# Fitting a nanobody to a KaiB domain

An asparagine on a helix stood out in this site on the KaiB domain-containing protein from Magnetospirillum. In a patch made mostly of loops and rich in leucine and alanine, it offered an amide that could both donate and accept hydrogen bonds.

Target sequence, possibly one domain of the protein: MSGKFELYVAGGAINSQTARRNLETAMARMNGGGEVEVIDVLADPKRALAAGILLTPALVRRQPKPVGMLLGTLTDHEVLLAFIRPADTP

Starting nanobody: DVQLVESGGGLVQPGGSLRLSCAYSGSIYGISSVDWYRQAPGKERELVAGIVIGSPGIADSTNYADSVKGRFTISRDSAKNTVYLQMNSLKPEDTAVYYCNAIQYLEDTDAVYWGQGTQVTVSS

The two are predicted to dock like this:
Amino acid sequence: MSGKFELYVAGGAINSQTARRNLETAMARMNGGGEVEVIDVLADPKRALAAGILLTPALVRRQPKPVGMLLGTLTDHEVLLAFIRPADTP
Amino acid sequence: DVQLVESGGGLVQPGGSLRLSCAYSGSIYGISSVDWYRQAPGKERELVAGIVIGSPGIADSTNYADSVKGRFTISRDSAKNTVYLQMNSLKPEDTAVYYCNAIQYLEDTDAVYWGQGTQVTVSS
């Protein structure tokens, strides 16, 4: 089952652009990396509030369980790869 | 914490003018942008005008939604920690709650702050 992720960003802020780039790189390295929805908290503040997002960028893993979150620019590539890895990947 | 206080909203006739103010206070170090958004009933919140605050020696930069270019002017008074939105040639479609937004750079994250909003109503 492919993963489901949400990346919360603040418009074009540099930290948000960095996280998008790092996530894109990590997904490209993974076979079957999953679905990513990008949510701009400035355009949809109610959705960000409902998800409990106070700081951006924030990467939320909805699938696979358990639900998890990474904050910041996603610079630690090995932590990011482990976070997004499909549950059945050997 | 950063506090944002909007003022200057009200009722105005088409073609009229208003000046909105957004005063930011508290732990304001690292604020990198202060923007005006608006939200009309049933619509998503949309950017109206914004200021990216320049580093020392670098001028601020501004941007505008196409629908307000030439009518609205955003400006900043750094001594007063206040951003202004001068709204001229107001139209009924400008009717909305106007929100001040600030982004604060916190190393590898950003904090996002909103004011409570100020109503602008353009009606004859």

Residues are numbered sequentially along each chain, without an antibody numbering scheme. All structures and binding outcomes here were computed, not measured.

That asparagine was target N15. In the starting design, the nanobody's CDR3 loop hydrogen-bonded to it through E107, T109 and D110, and D110 also paired its backbone with that of target T56. Binder Y37, I103 and W114 rested against target L42, and binder V112 against target V41. Each trial made one or more substitutions in the running best.

## CDR3 around target L42 and N15

Trial 1 made N101Y in CDR3, and the predicted effect was negative. The asparagine had only grazed target L42, and with tyrosine the nanobody could not be placed reliably. An aromatic ring can suit a leucine neighbour, but this one may have lacked room. The starting design stayed.

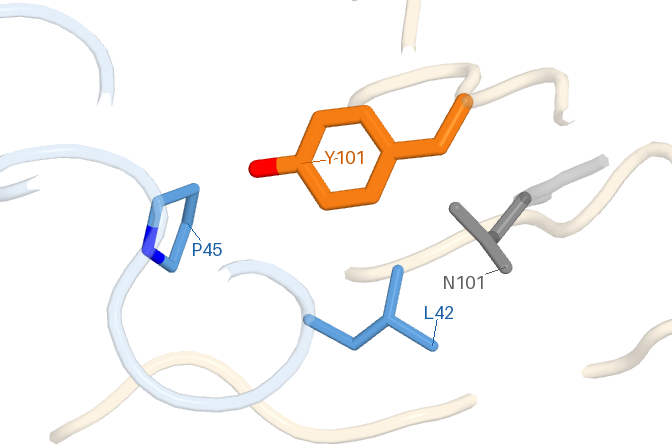
Binder N101Y near target L42 and P45, with the old side chain gray, the new one orange and target residues blue. The close-ups each come from a single predicted structure, whose polar contacts are dashed; the text goes by what most predictions agree on, which may be fewer bonds.

In trial 2, E107N outperformed the starting design in silico and became the running best. Both residues made a backbone hydrogen bond to target N15, so the contacts did not explain the gain. Losing a negative charge beside binder D108 and D110 may have helped.

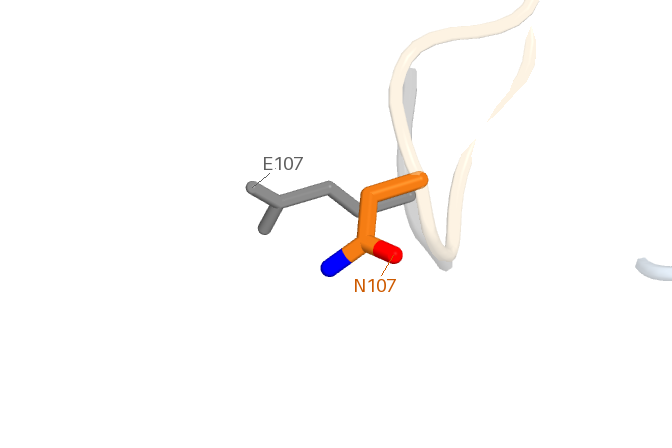
Binder E107N, with no target residue close enough to draw.

Trial 3 introduced D110P, with a strongly negative predicted effect. The aspartate had bonded to target N15 and paired backbones with target T56, whereas the variant had no dependable pose. Proline lacks both a polar side chain and a backbone NH, so it plausibly threatened both links.

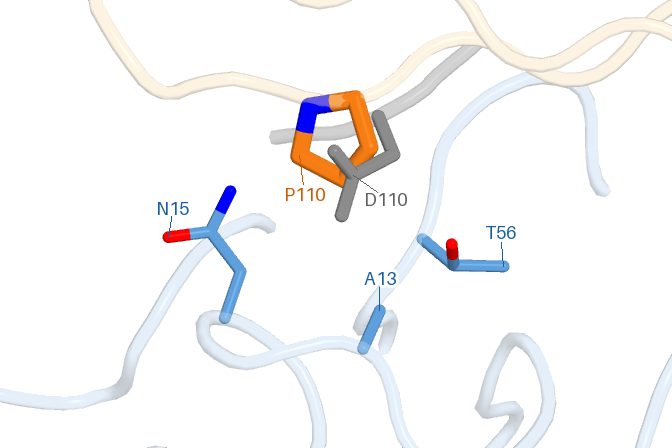
Binder D110P laid onto the earlier pose, with target A13, N15 and T56.

L106M, in trial 4, made no appreciable difference in silico and was not kept. Leucine and methionine each just brushed target L55, consistent with one hydrophobic chain standing in for another at a marginal contact.

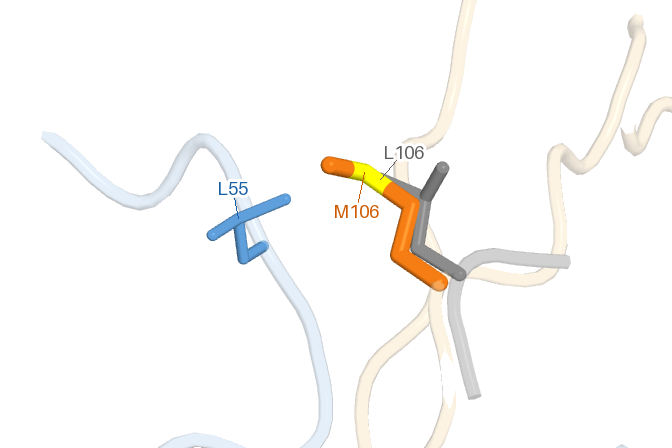
Binder L106M beside target L55.

Trial 5 tested I103L. The predicted effect was positive, and the substitution was carried forward. In the running best, isoleucine had only skimmed target L42. Leucine settled against target A10, while binder T109 gained packing with target L55 and T56. Moving the side chain's branch one carbon outward may have fitted this nonpolar surface better and helped seat the rest of the loop.

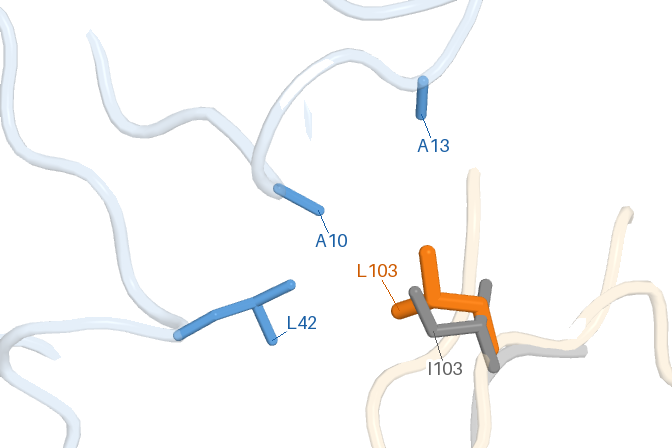
Binder I103L among target A10, A13 and L42.

## The loop along target T56 and its flanks

Trial 6 combined T109N, D110Y and A111Y, and underperformed the running best by a wide margin in silico. Binder T109 and D110 had both engaged target N15 and T56, while binder A111 lay lightly against target L54 and L55. No reliable pose remained. Two new aromatic rings could have crowded this stretch, though no single substitution could be blamed.

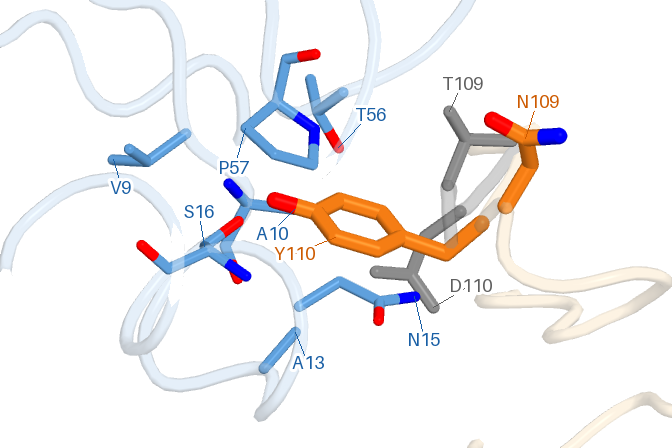
Binder D110Y and T109N laid onto the earlier pose, with target residues including N15, T56 and P57.

For D110N in trial 7, the predicted effect was strongly negative. The aspartate's bonds to target N15 and T56 gave way to an uncertain placement of the whole nanobody. Asparagine has nearly the same shape, but removes the charge and replaces an accepting oxygen with a donating NH2 group. This suggested that the carboxylate itself mattered.

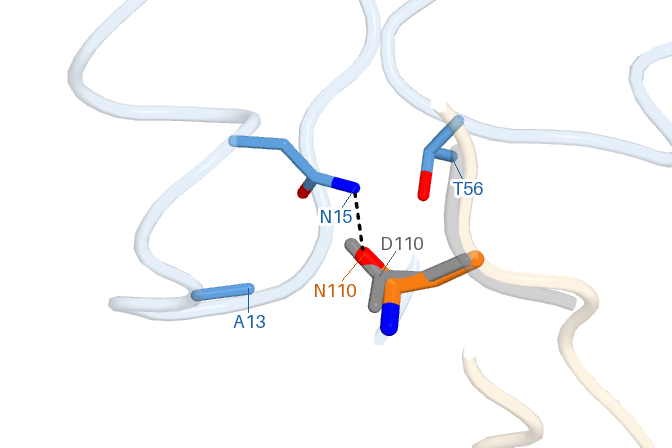
Binder D110N with target A13, N15 and T56.

Trial 8 made the same chemical exchange nearby, D108N, and came out about level in silico. The aspartate had glancing contact with target N15, P57, G72 and T73; asparagine kept these and also grazed target T56. Charge seemed dispensable at this loosely held position, but the running best retained D108.

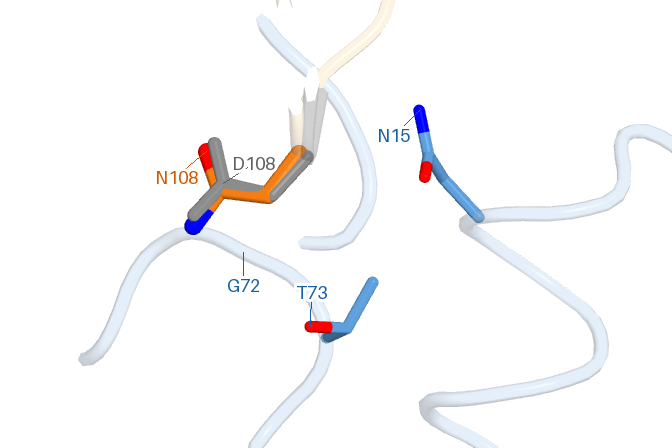
Binder D108N with target N15, G72 and T73.

N101R, in trial 9, underperformed heavily in silico. The asparagine's faint contact with target L42 was replaced by no trustworthy pose at all. Arginine and the earlier tyrosine differ in chemistry but are both large, which pointed to limited space at the base of CDR3.

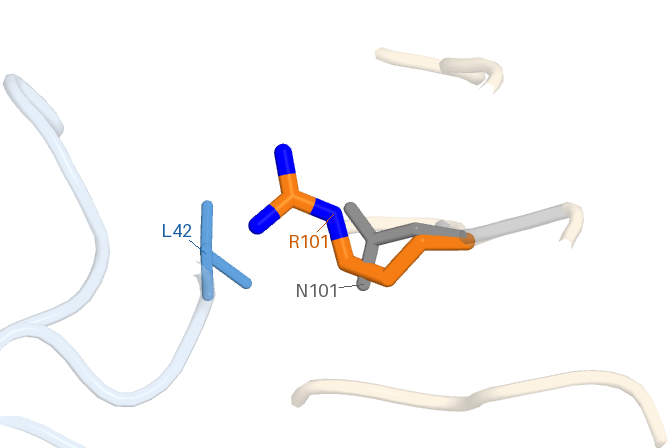
Binder N101R laid onto the earlier pose, with target L42.

Trial 10 paired L106I with D110S, and the predicted effect was negative. Isoleucine still brushed target L55, and serine preserved the hydrogen bonds to target N15 and T56. Elsewhere, binder N107 lost its backbone bond to target N15, while binder D108 gained one, packed against target G72 and bonded to the backbone of target T73. These additions did not rescue the design. Serine may have been only a partial replacement for the carboxylate, although isoleucine could have contributed to the loss.

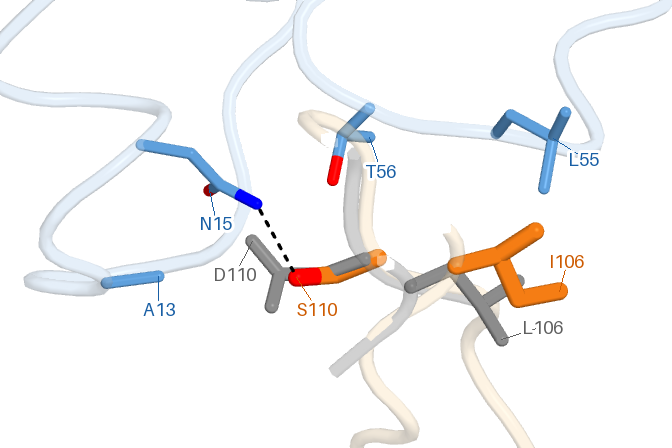
Binder D110S and L106I with target A13, N15, L55 and T56.

Together, L106M and D110L had a strongly negative predicted effect in trial 11. The light touch on target L55 and the bonds to target N15 and T56 could no longer be assessed, because the pose was uncertain. As L106M alone had been neutral, suspicion fell on D110L, whose side chain cannot form hydrogen bonds.

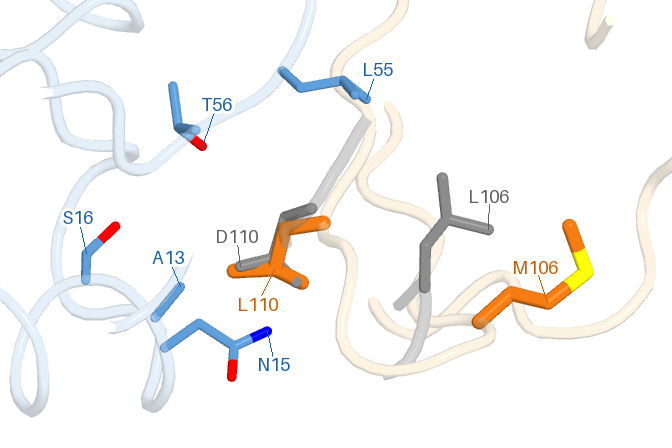
Binder D110L and L106M laid onto the earlier pose, with target A13, N15, S16, L55 and T56.

## CDR3 and the neighbouring loops

Trial 12 brought together V34I in CDR1 with N107G and V112A in CDR3. The trio outperformed the running best in silico and was kept. Position 34 had no lasting target contact either way, and glycine maintained the backbone bond to target N15. Alanine gave up valine's packing against target V41 and only grazed target L42 and L54, while binder L103 gained packing with target L42. Glycine may have eased the loop's turn, or alanine may have made room, but the effects were not separated.

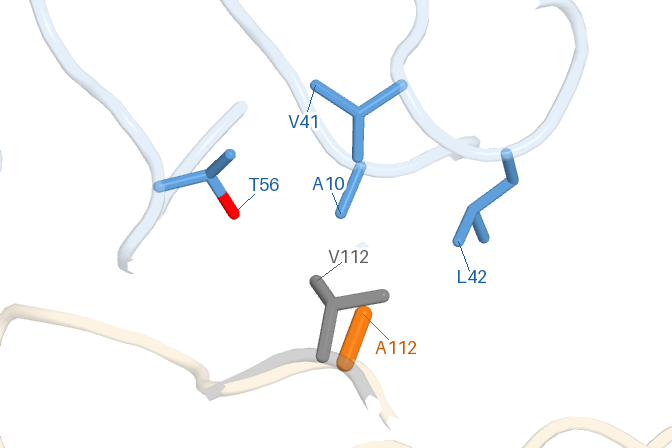
Binder V112A with target A10, V41, L42 and T56.

With T109G in trial 13, the design underperformed sharply in silico. Threonine had made a backbone bond to target N15 and nestled against target L55 and T56; the glycine variant could not be confidently positioned. Removing the side chain probably cost both packing and some of the restraint on this backbone.

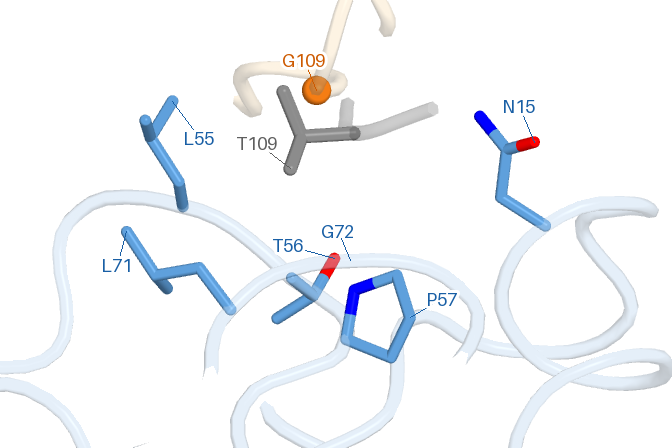
Binder T109G laid onto the earlier pose, with target residues including N15, L55 and T56.

Trial 14 made I58Y in CDR2, and its predicted effect was negative. Neither residue held a consistent contact with the target, yet the pose moved. The cause was presumably indirect, and the contacts did not reveal it.

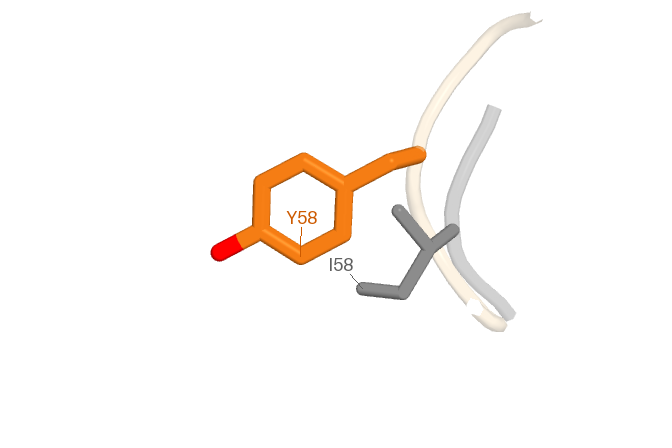
Binder I58Y, with no target residue near enough to show.

Trial 15 repeated L106M on the newer running best, and the predicted effect was again neutral. Either side chain only just reached target L55, and leucine stayed.

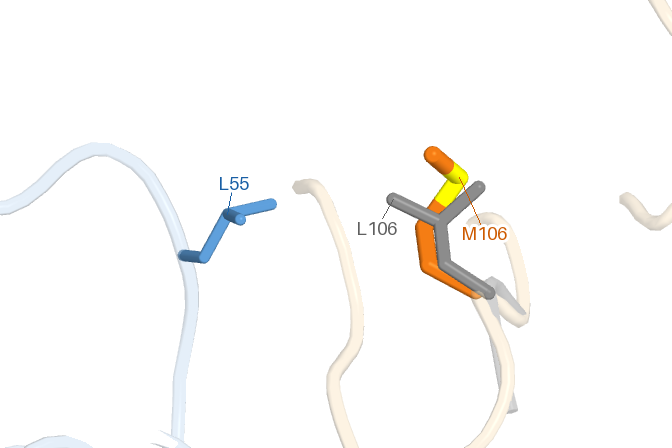
Binder L106M next to target L55.

## The CDR3 stretch near target L55 and N15

In trial 16, Q104V outperformed the running best in silico and was carried forward. Neither glutamine nor valine engaged the target steadily, so direct contact offered no explanation. Valine favors extended backbones and might have steadied the strand next to binder L103.

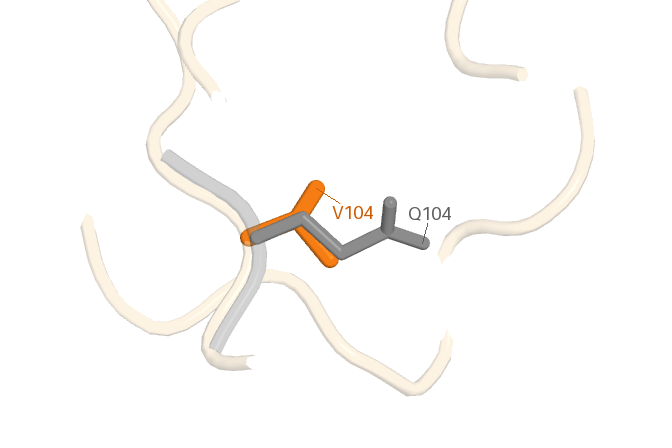
Binder Q104V, with no target residue within drawing distance.

Trial 17 combined L106G and A111G, for a strongly negative predicted effect. Both original residues had lightly touched target L55, with A111 also reaching target L54, and the variant had no credible pose. Such sparse contacts seemed too little to account for the loss. In a loop already carrying G107, two more glycines may have allowed too much movement.

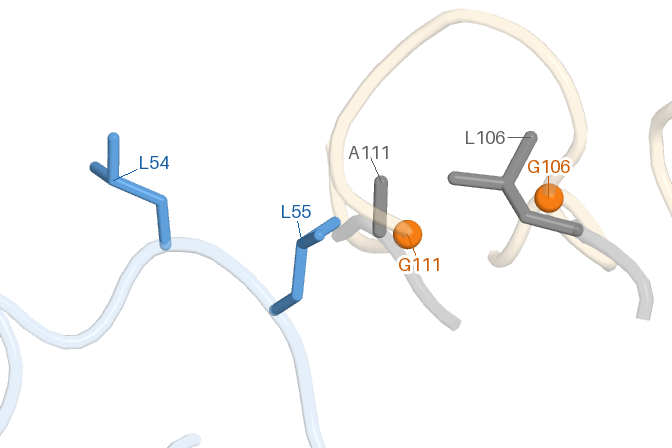
Binder L106G and A111G laid onto the earlier pose, with target L54 and L55.

S33T in CDR1 and Y105N in CDR3 came together in trial 18. The predicted effect was positive, and both entered the running best. Position 33 had no persistent target contact before or after. The tyrosine by then only grazed target N15, as did the asparagine replacing it. The ring appeared unnecessary, but the contacts did not show which substitution helped, or why.

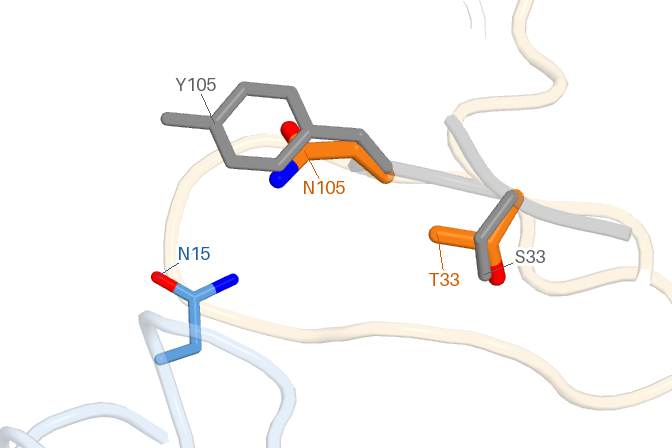
Binder Y105N and S33T, with target N15.

Trial 19 made G107K, which underperformed in silico and was dropped. Lysine kept the backbone bond to target N15, just as glutamate, asparagine and glycine had. The differences at this position therefore probably came from the loop's own preferences, with small, uncharged residues suiting it better than long, charged ones.

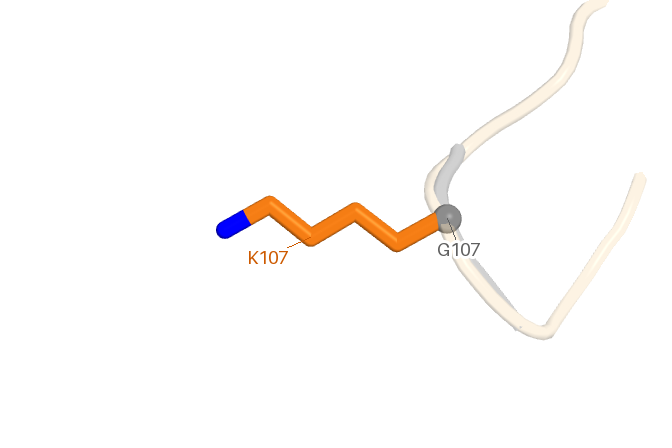
Binder G107K, with no target residue close enough to appear.

## The interface as a whole

The overall best was the design from trial 18, carrying S33T, V34I, I103L, Q104V, Y105N, E107G (by way of asparagine) and V112A. It far outperformed the starting nanobody in silico, and its interface was predicted with confidence.

Final nanobody: DVQLVESGGGLVQPGGSLRLSCAYSGSIYGISTIDWYRQAPGKERELVAGIVIGSPGIADSTNYADSVKGRFTISRDSAKNTVYLQMNSLKPEDTAVYYCNALVNLGDTDAAYWGQGTQVTVSS

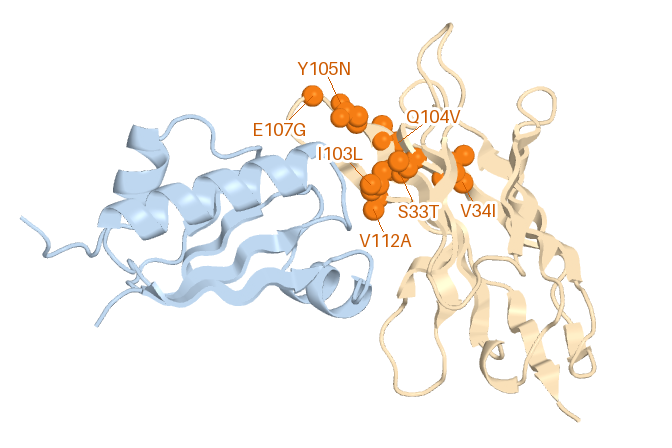
The final complex, with the target pale blue, the binder pale orange and side chains that differ from the start as orange spheres.

The predictions favored a CDR3 that held target N15 through backbone bonds at binder G107 and T109 and a hydrogen bond from D110. Aspartate at 110, which also paired backbones with target T56, was the clearest preference: every variant that replaced it underperformed. Threonine at 109 supplied packing against target L55 and T56, and position 107 did best small and uncharged. Binder D108, resting on target G72, had tolerated asparagine, and binder L106 had tolerated methionine.

On the nonpolar side, the predictions favored leucine at binder 103, against target A10 and L42. Framework Y37 and W114 also covered target L42, while framework E44 and R45 packed against target A43, with R45 adding a backbone bond there and contact with target P45. These framework positions were never varied, so any cost of binder E44 lying near the like-charged target D44 remained unknown.

The changes to avoid, by these predictions, were bulky residues at binder 101, tyrosine at 58, lysine at 107, and glycine at 109 or at 106 and 111 together. The modelled target favored a loop that kept its hydrogen-bonding groups around the asparagine, with a well-fitted hydrophobic side chain alongside.